# Designing a minibinder against a DUF1738 domain-containing protein

The target is a DUF1738 domain-containing protein from Arcobacteraceae.

Target sequence: MKTTTVEKLFVETVESAMSAIKFPKTKSQINGSTGRSYTKVNQLLLISSQTINKYESNEWLSKEQAESLNLSIMKDTKGTMLFSTNIKEDANNTYVDKESGEVKPFKVKTYNYYYVFNLDQLEQKKQKENKA

Starting binder: EIKLTEQETRNAATFFRAFIKWIALKNGLSEKEYKRILRSFLKNPKLVRKFLRAYAEFMKKELKPSPYGPPPGDGGDGDEYFLAFMKEFLSQP

All structures and binding outcomes here are computed predictions, not laboratory measurements.

## Round 1: A12P/L25R

In the binder's first helix, A12 rests against target F10 and L25 against target F23. A12P/L25R is expected to weaken the complex greatly, and no reliable pose emerges. Proline may disrupt the helix, while arginine puts a charge at a hydrophobic contact; either could be responsible.

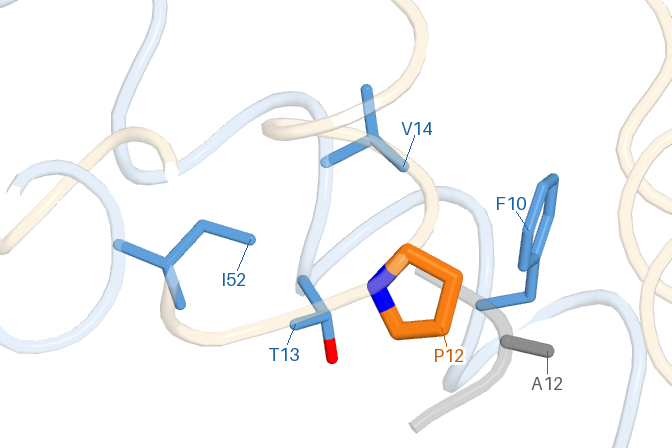
A12P near target F10, T13 and V14, overlaid on the earlier pose, with the old side chain gray, the new one orange and target residues blue. Here and below, any dashes link polar atoms that lie close in one sampled model; the text counts only contacts that most of the models share.

## Round 2: R49L/G78P

Binder R49, in helix 3, forms a salt bridge with target E7 and contacts M1 and the K2 backbone, while loop residue G78 grazes target V41. Modelling R49L/G78P suggests far poorer binding. The binder's placement becomes uncertain, so contacts offer no explanation, though proline may forbid a backbone shape that glycine allows.

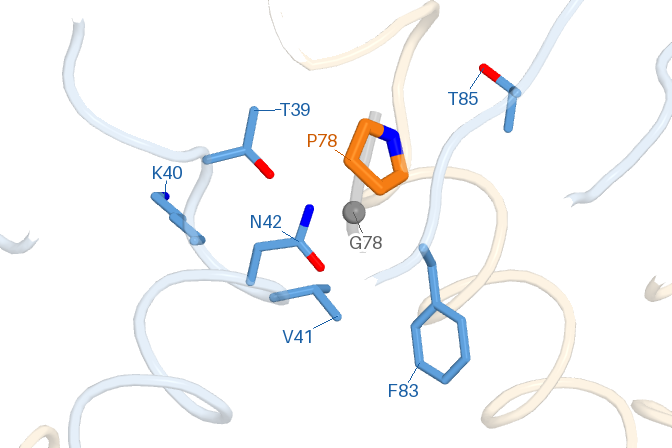
G78P near target K40, V41 and N42.

## Round 3: A18N/E31R

Binder A18, in helix 1, sits against target L44 and L45; E31, in helix 2, meets target I21, K22 and F23. Carrying A18N/E31R, the binder is probably much weaker than the working design, still the starting sequence. Again there is no dependable pose. Asparagine may fit badly against the leucines, or arginine may repel target K22.

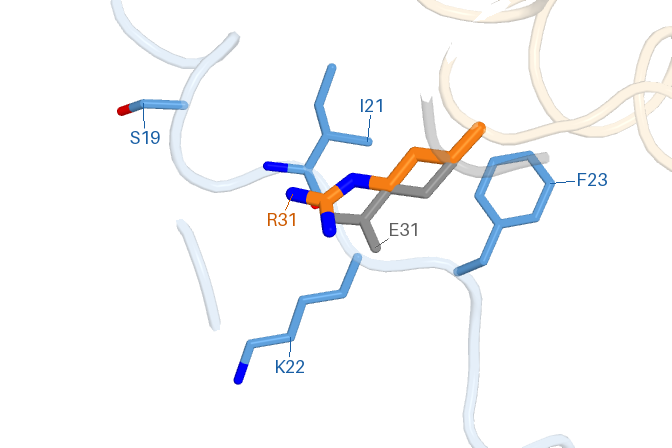
E31R near target I21, K22 and F23.

## Round 4: E31I/P71N

Binder E31 changes again, alongside loop residue P71, which lies against target S84 and Y114. With E31I/P71N, the modelled complex seems about as tightly bound. I31 keeps no consistent contact and N71 only brushes target Q65, but binder Q7 gains hydrogen bonds to the target's G79 and M81 backbone, possibly compensating. Neither old side chain looks indispensable.

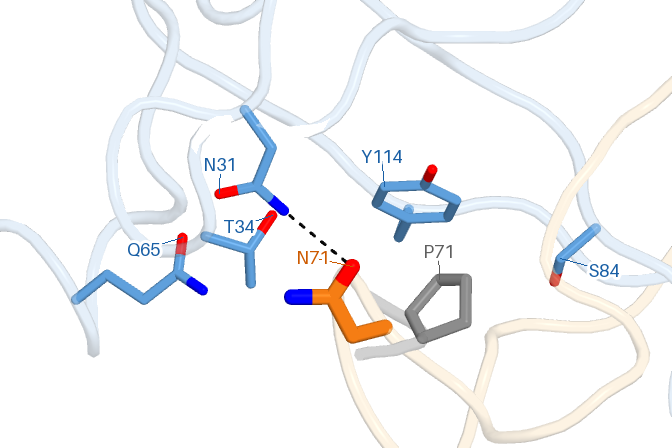
P71N near target Q65, S84 and Y114.

## Round 5: E31L/Y81H

Another replacement for binder E31 comes with one for Y81, in helix 4, which contacts target F83 and Y111. This binder is predicted to bind more weakly than the working design. L31 still meets target I21 and F23, and H81 keeps both aromatic neighbors while hydrogen bonding to the target's S84 backbone. Since position 31 tolerated isoleucine, the smaller, more polar histidine is the likelier cause.

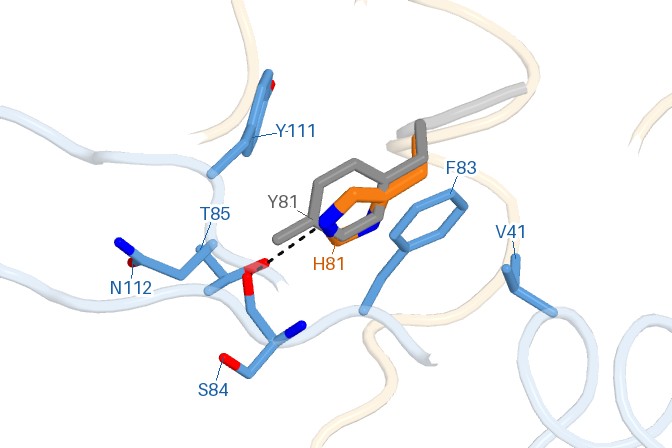
Y81H near target F83, S84 and Y111.

## Round 6: T9Y/L29Y

Binder T9, in helix 1, nestles among target V6, L9 and F10, while loop residue L29 skims target F23. T9Y/L29Y hurts predicted binding. Y9 retains only target L9, and Y29 remains peripheral, suggesting that tyrosine is too bulky for the niche at position 9.

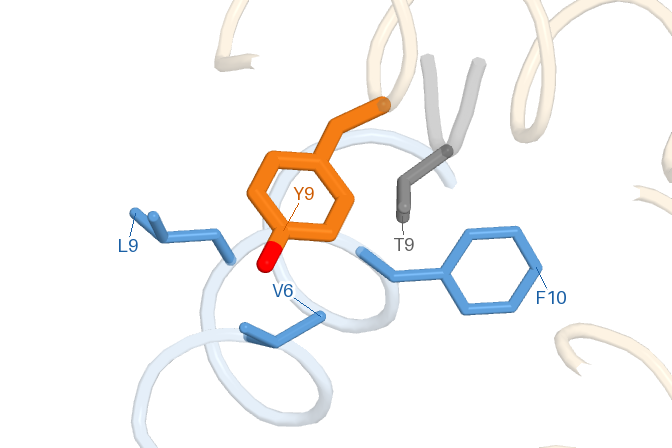
T9Y near target V6, L9 and F10.

## Round 7: D74Q/E80R

Binder loop residue D74 touches target T39; E80, in helix 4, contacts target T85 and forms a salt bridge with K109. D74Q/E80R is expected to weaken the complex. Q74 hardly reaches T39, and R80 places a positive charge beside K109. Trading attraction for repulsion plausibly explains much of the loss.

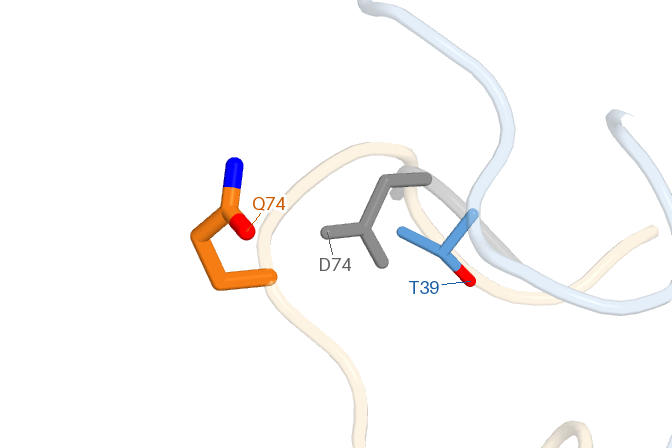
D74Q near target T39, with the old binder overlaid on the new pose.

## Round 8: R17I/K21R

In binder helix 1, R17 lies against target V14, A17, I21 and I52, and K21 against target F23 and L44. Modelling R17I/K21R suggests better binding, and it becomes the working design.

I17 fits against target V14, S48 and I52, while R21 keeps the old contacts and hydrogen bonds to the target's K22 backbone. Binder A18 gains a backbone hydrogen bond to target S48, and binder K35 bonds to the target's M18 and I21 backbone. A compact hydrophobic residue may seat the helix better on this largely nonpolar surface, though both substitutions could contribute.

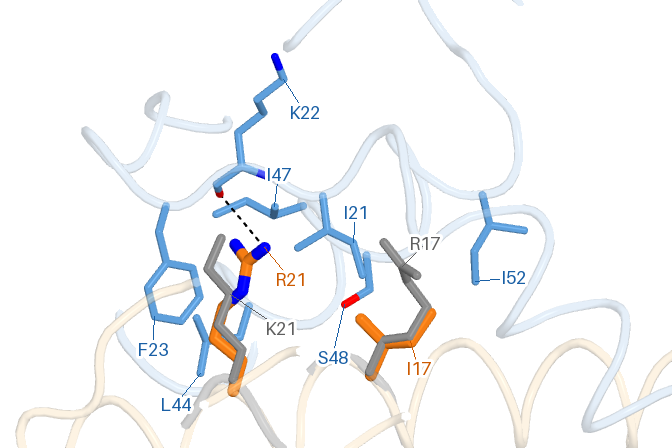
R17I/K21R near target K22, F23, L44, S48 and I52.

## Round 9: L63K/E80L

Binder loop residue L63 sits among target F83, Y111 and Y113, and E80 pairs with target K109. Carrying L63K/E80L, the binder is probably weaker than the working design. K63 only grazes Y113, and L80 touches K109 and Y111 without a salt bridge. Both losses could matter, even though binder D77 now pairs with K109.

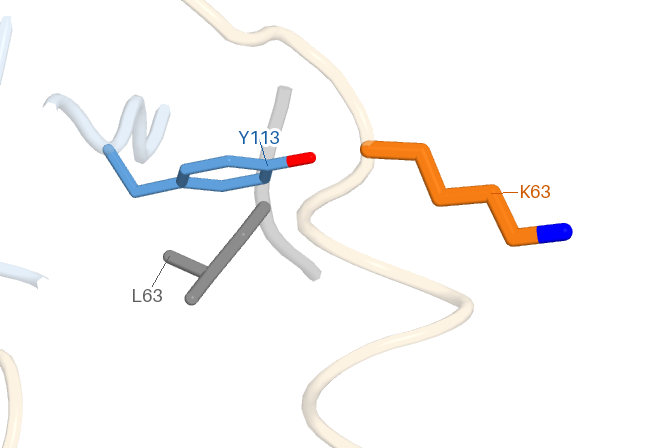
L63K near target Y113, with the old binder overlaid on the new pose.

## Round 10: K64R/A84I

Binder loop residue K64 hydrogen bonds through its backbone to target Y111, N112 and Y113; A84, in helix 4, scarcely reaches Y111. With K64R/A84I, the modelled complex seems more tightly bound, and both substitutions join the working design.

R64 preserves the backbone bonds, while I84 now rests on target Y111. Binder E80 also gains a hydrogen bond to that tyrosine, and binder M59 reaches target Y113. Filling the space beside Y111 is the more visible explanation, but neither substitution is tested alone.

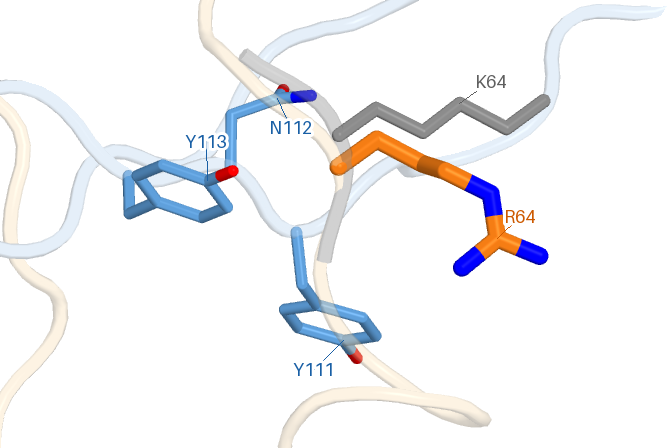
K64R near target Y111, N112 and Y113.

## Round 11: T9N/K35Y

Binder T9 contacts target V6, L9 and F10, while K35, in helix 2, touches target M18 and I21 and bonds to both backbones. This binder is predicted to bind more weakly than the working design. N9 adds hydrogen bonds to the target backbone but loses its packing against V6, and Y35 drops the M18 hydrogen bond. As in round 6, threonine's compact branched shape may suit this niche better.

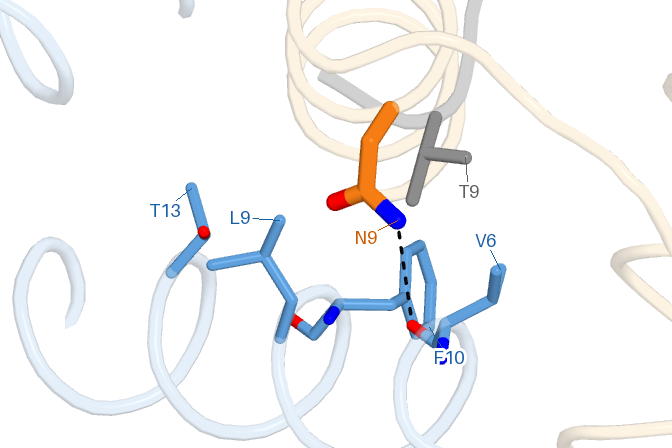
T9N near target V6, L9 and F10.

## Round 12: F16Y/R21E

In binder helix 1, F16 contacts target F10 and V14, and R21 contacts target F23 and L44. F16Y/R21E neither helps nor hurts predicted binding appreciably, so it is not kept. Both new residues retain those neighbors. Position 21 apparently tolerates either charge, perhaps because the side chain's nonpolar stem does the packing.

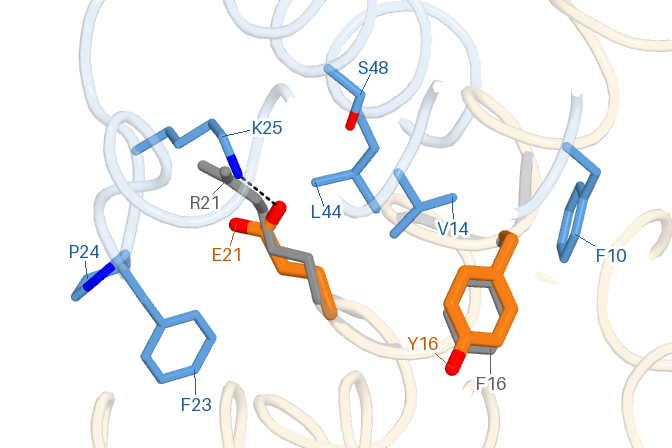
F16Y/R21E near target F10, V14, F23 and L44.

## Round 13: I17R/L63F

Binder I17 contacts target V14, S48 and I52, while L63 contacts target F83, Y111 and Y113. I17R/L63F is expected to weaken the complex greatly. R17 hydrogen bonds to the V14 backbone but leaves S48, and F63 loses Y113. Binder A18 also loses its bond to target S48, and binder T14 and F15 leave target L45. This partly reverses round 8, supporting isoleucine at 17, although F63 may share the blame.

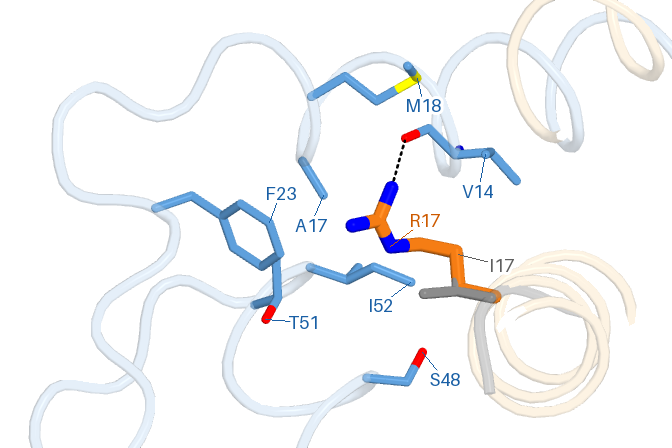
I17R near target V14, A17, S48 and I52.

## Round 14: F15L/F82Y

Binder F15, in helix 1, spans target L45 and F83; F82, in helix 4, meets target V41 and L44. Modelling F15L/F82Y suggests essentially unchanged binding, and the working design stays. L15 only brushes its neighbors, whereas Y82 keeps its contacts and hydrogen bonds to the V41 backbone. A loss and a gain may cancel.

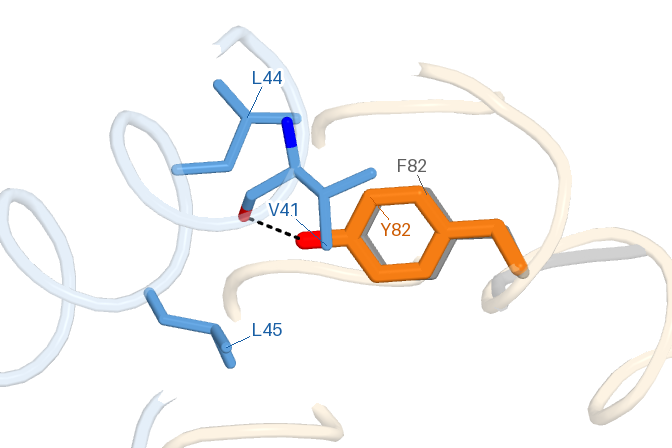
F82Y near target V41, L44 and L45.

## Round 15: A12I/R39E

Binder A12 touches target F10, and R39, in helix 2, touches target M18. Carrying A12I/R39E, the binder is probably weaker than the working design. Both contacts survive, but binder F15, L25 and L42 lose target L45, F23 and F10, respectively. Isoleucine's bulk may shift the helices, though the charge reversal cannot be excluded.

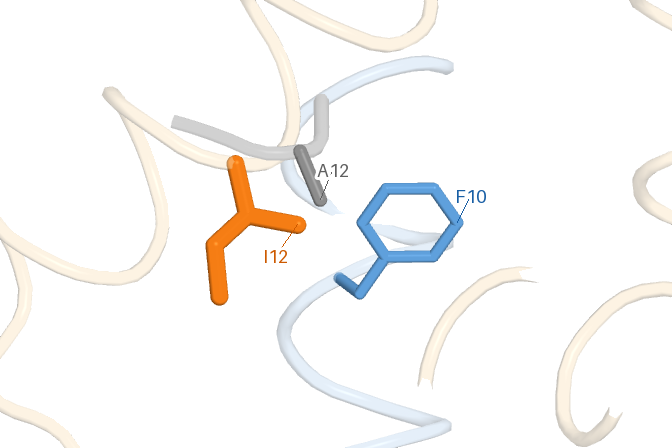
A12I beside target F10.

## Round 16: R49E/P67G

Binder R49 touches target M1 and pairs with E7, while loop residue P67 grazes target N112. With R49E/P67G, the modelled complex seems just as tightly bound, and the pair is not kept. E49 sits near the like-charged E7, and G67 has no lasting contact. The salt bridge thus looks dispensable, which points toward G78P as the problem in round 2.

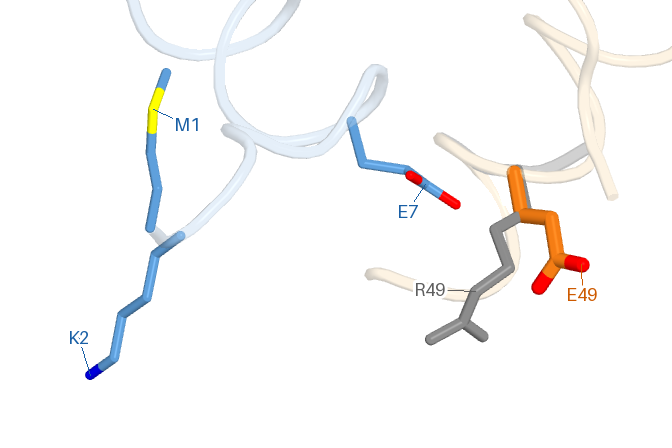
R49E near target M1, K2 and E7.

## The final design

The best design comes from round 10 and carries R17I/K21R/K64R/A84I. It is predicted to bind far better than the starting binder, with a confidently modelled interface.

Final binder: EIKLTEQETRNAATFFIAFIRWIALKNGLSEKEYKRILRSFLKNPKLVRKFLRAYAEFMKKELRPSPYGPPPGDGGDGDEYFLIFMKEFLSQP

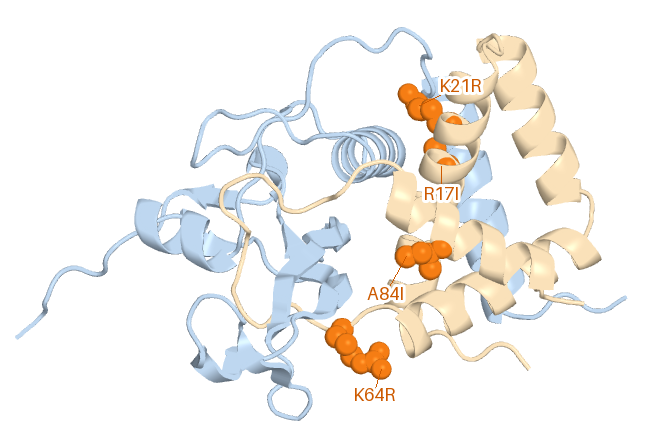
The final complex, with the target pale blue, the binder pale orange and the changed side chains as orange spheres.

## What the target wants

The predictions favor nonpolar cover for target V6, F10 and V14, supplied by binder T9, A12, F16, L42 and L52, with isoleucine at binder 17 reaching toward target S48 and I52. Binder positions 9, 12 and 18 seem to prefer compact side chains.

Around target F83, Y111 and Y113, they favor binder L63, Y81 and I84, backbone hydrogen bonds from binder 64 and 66, and glutamate at 80 facing target K109. Binder positions 21 and 49 appear to accept either charge.

Since every substitution is tested in a pair, individual preferences remain inferences. The predictions argue against proline at binder 12 or 78, bulk at 9 or 12, arginine at 17, lysine or phenylalanine at 63, and removing the negative charge at 80.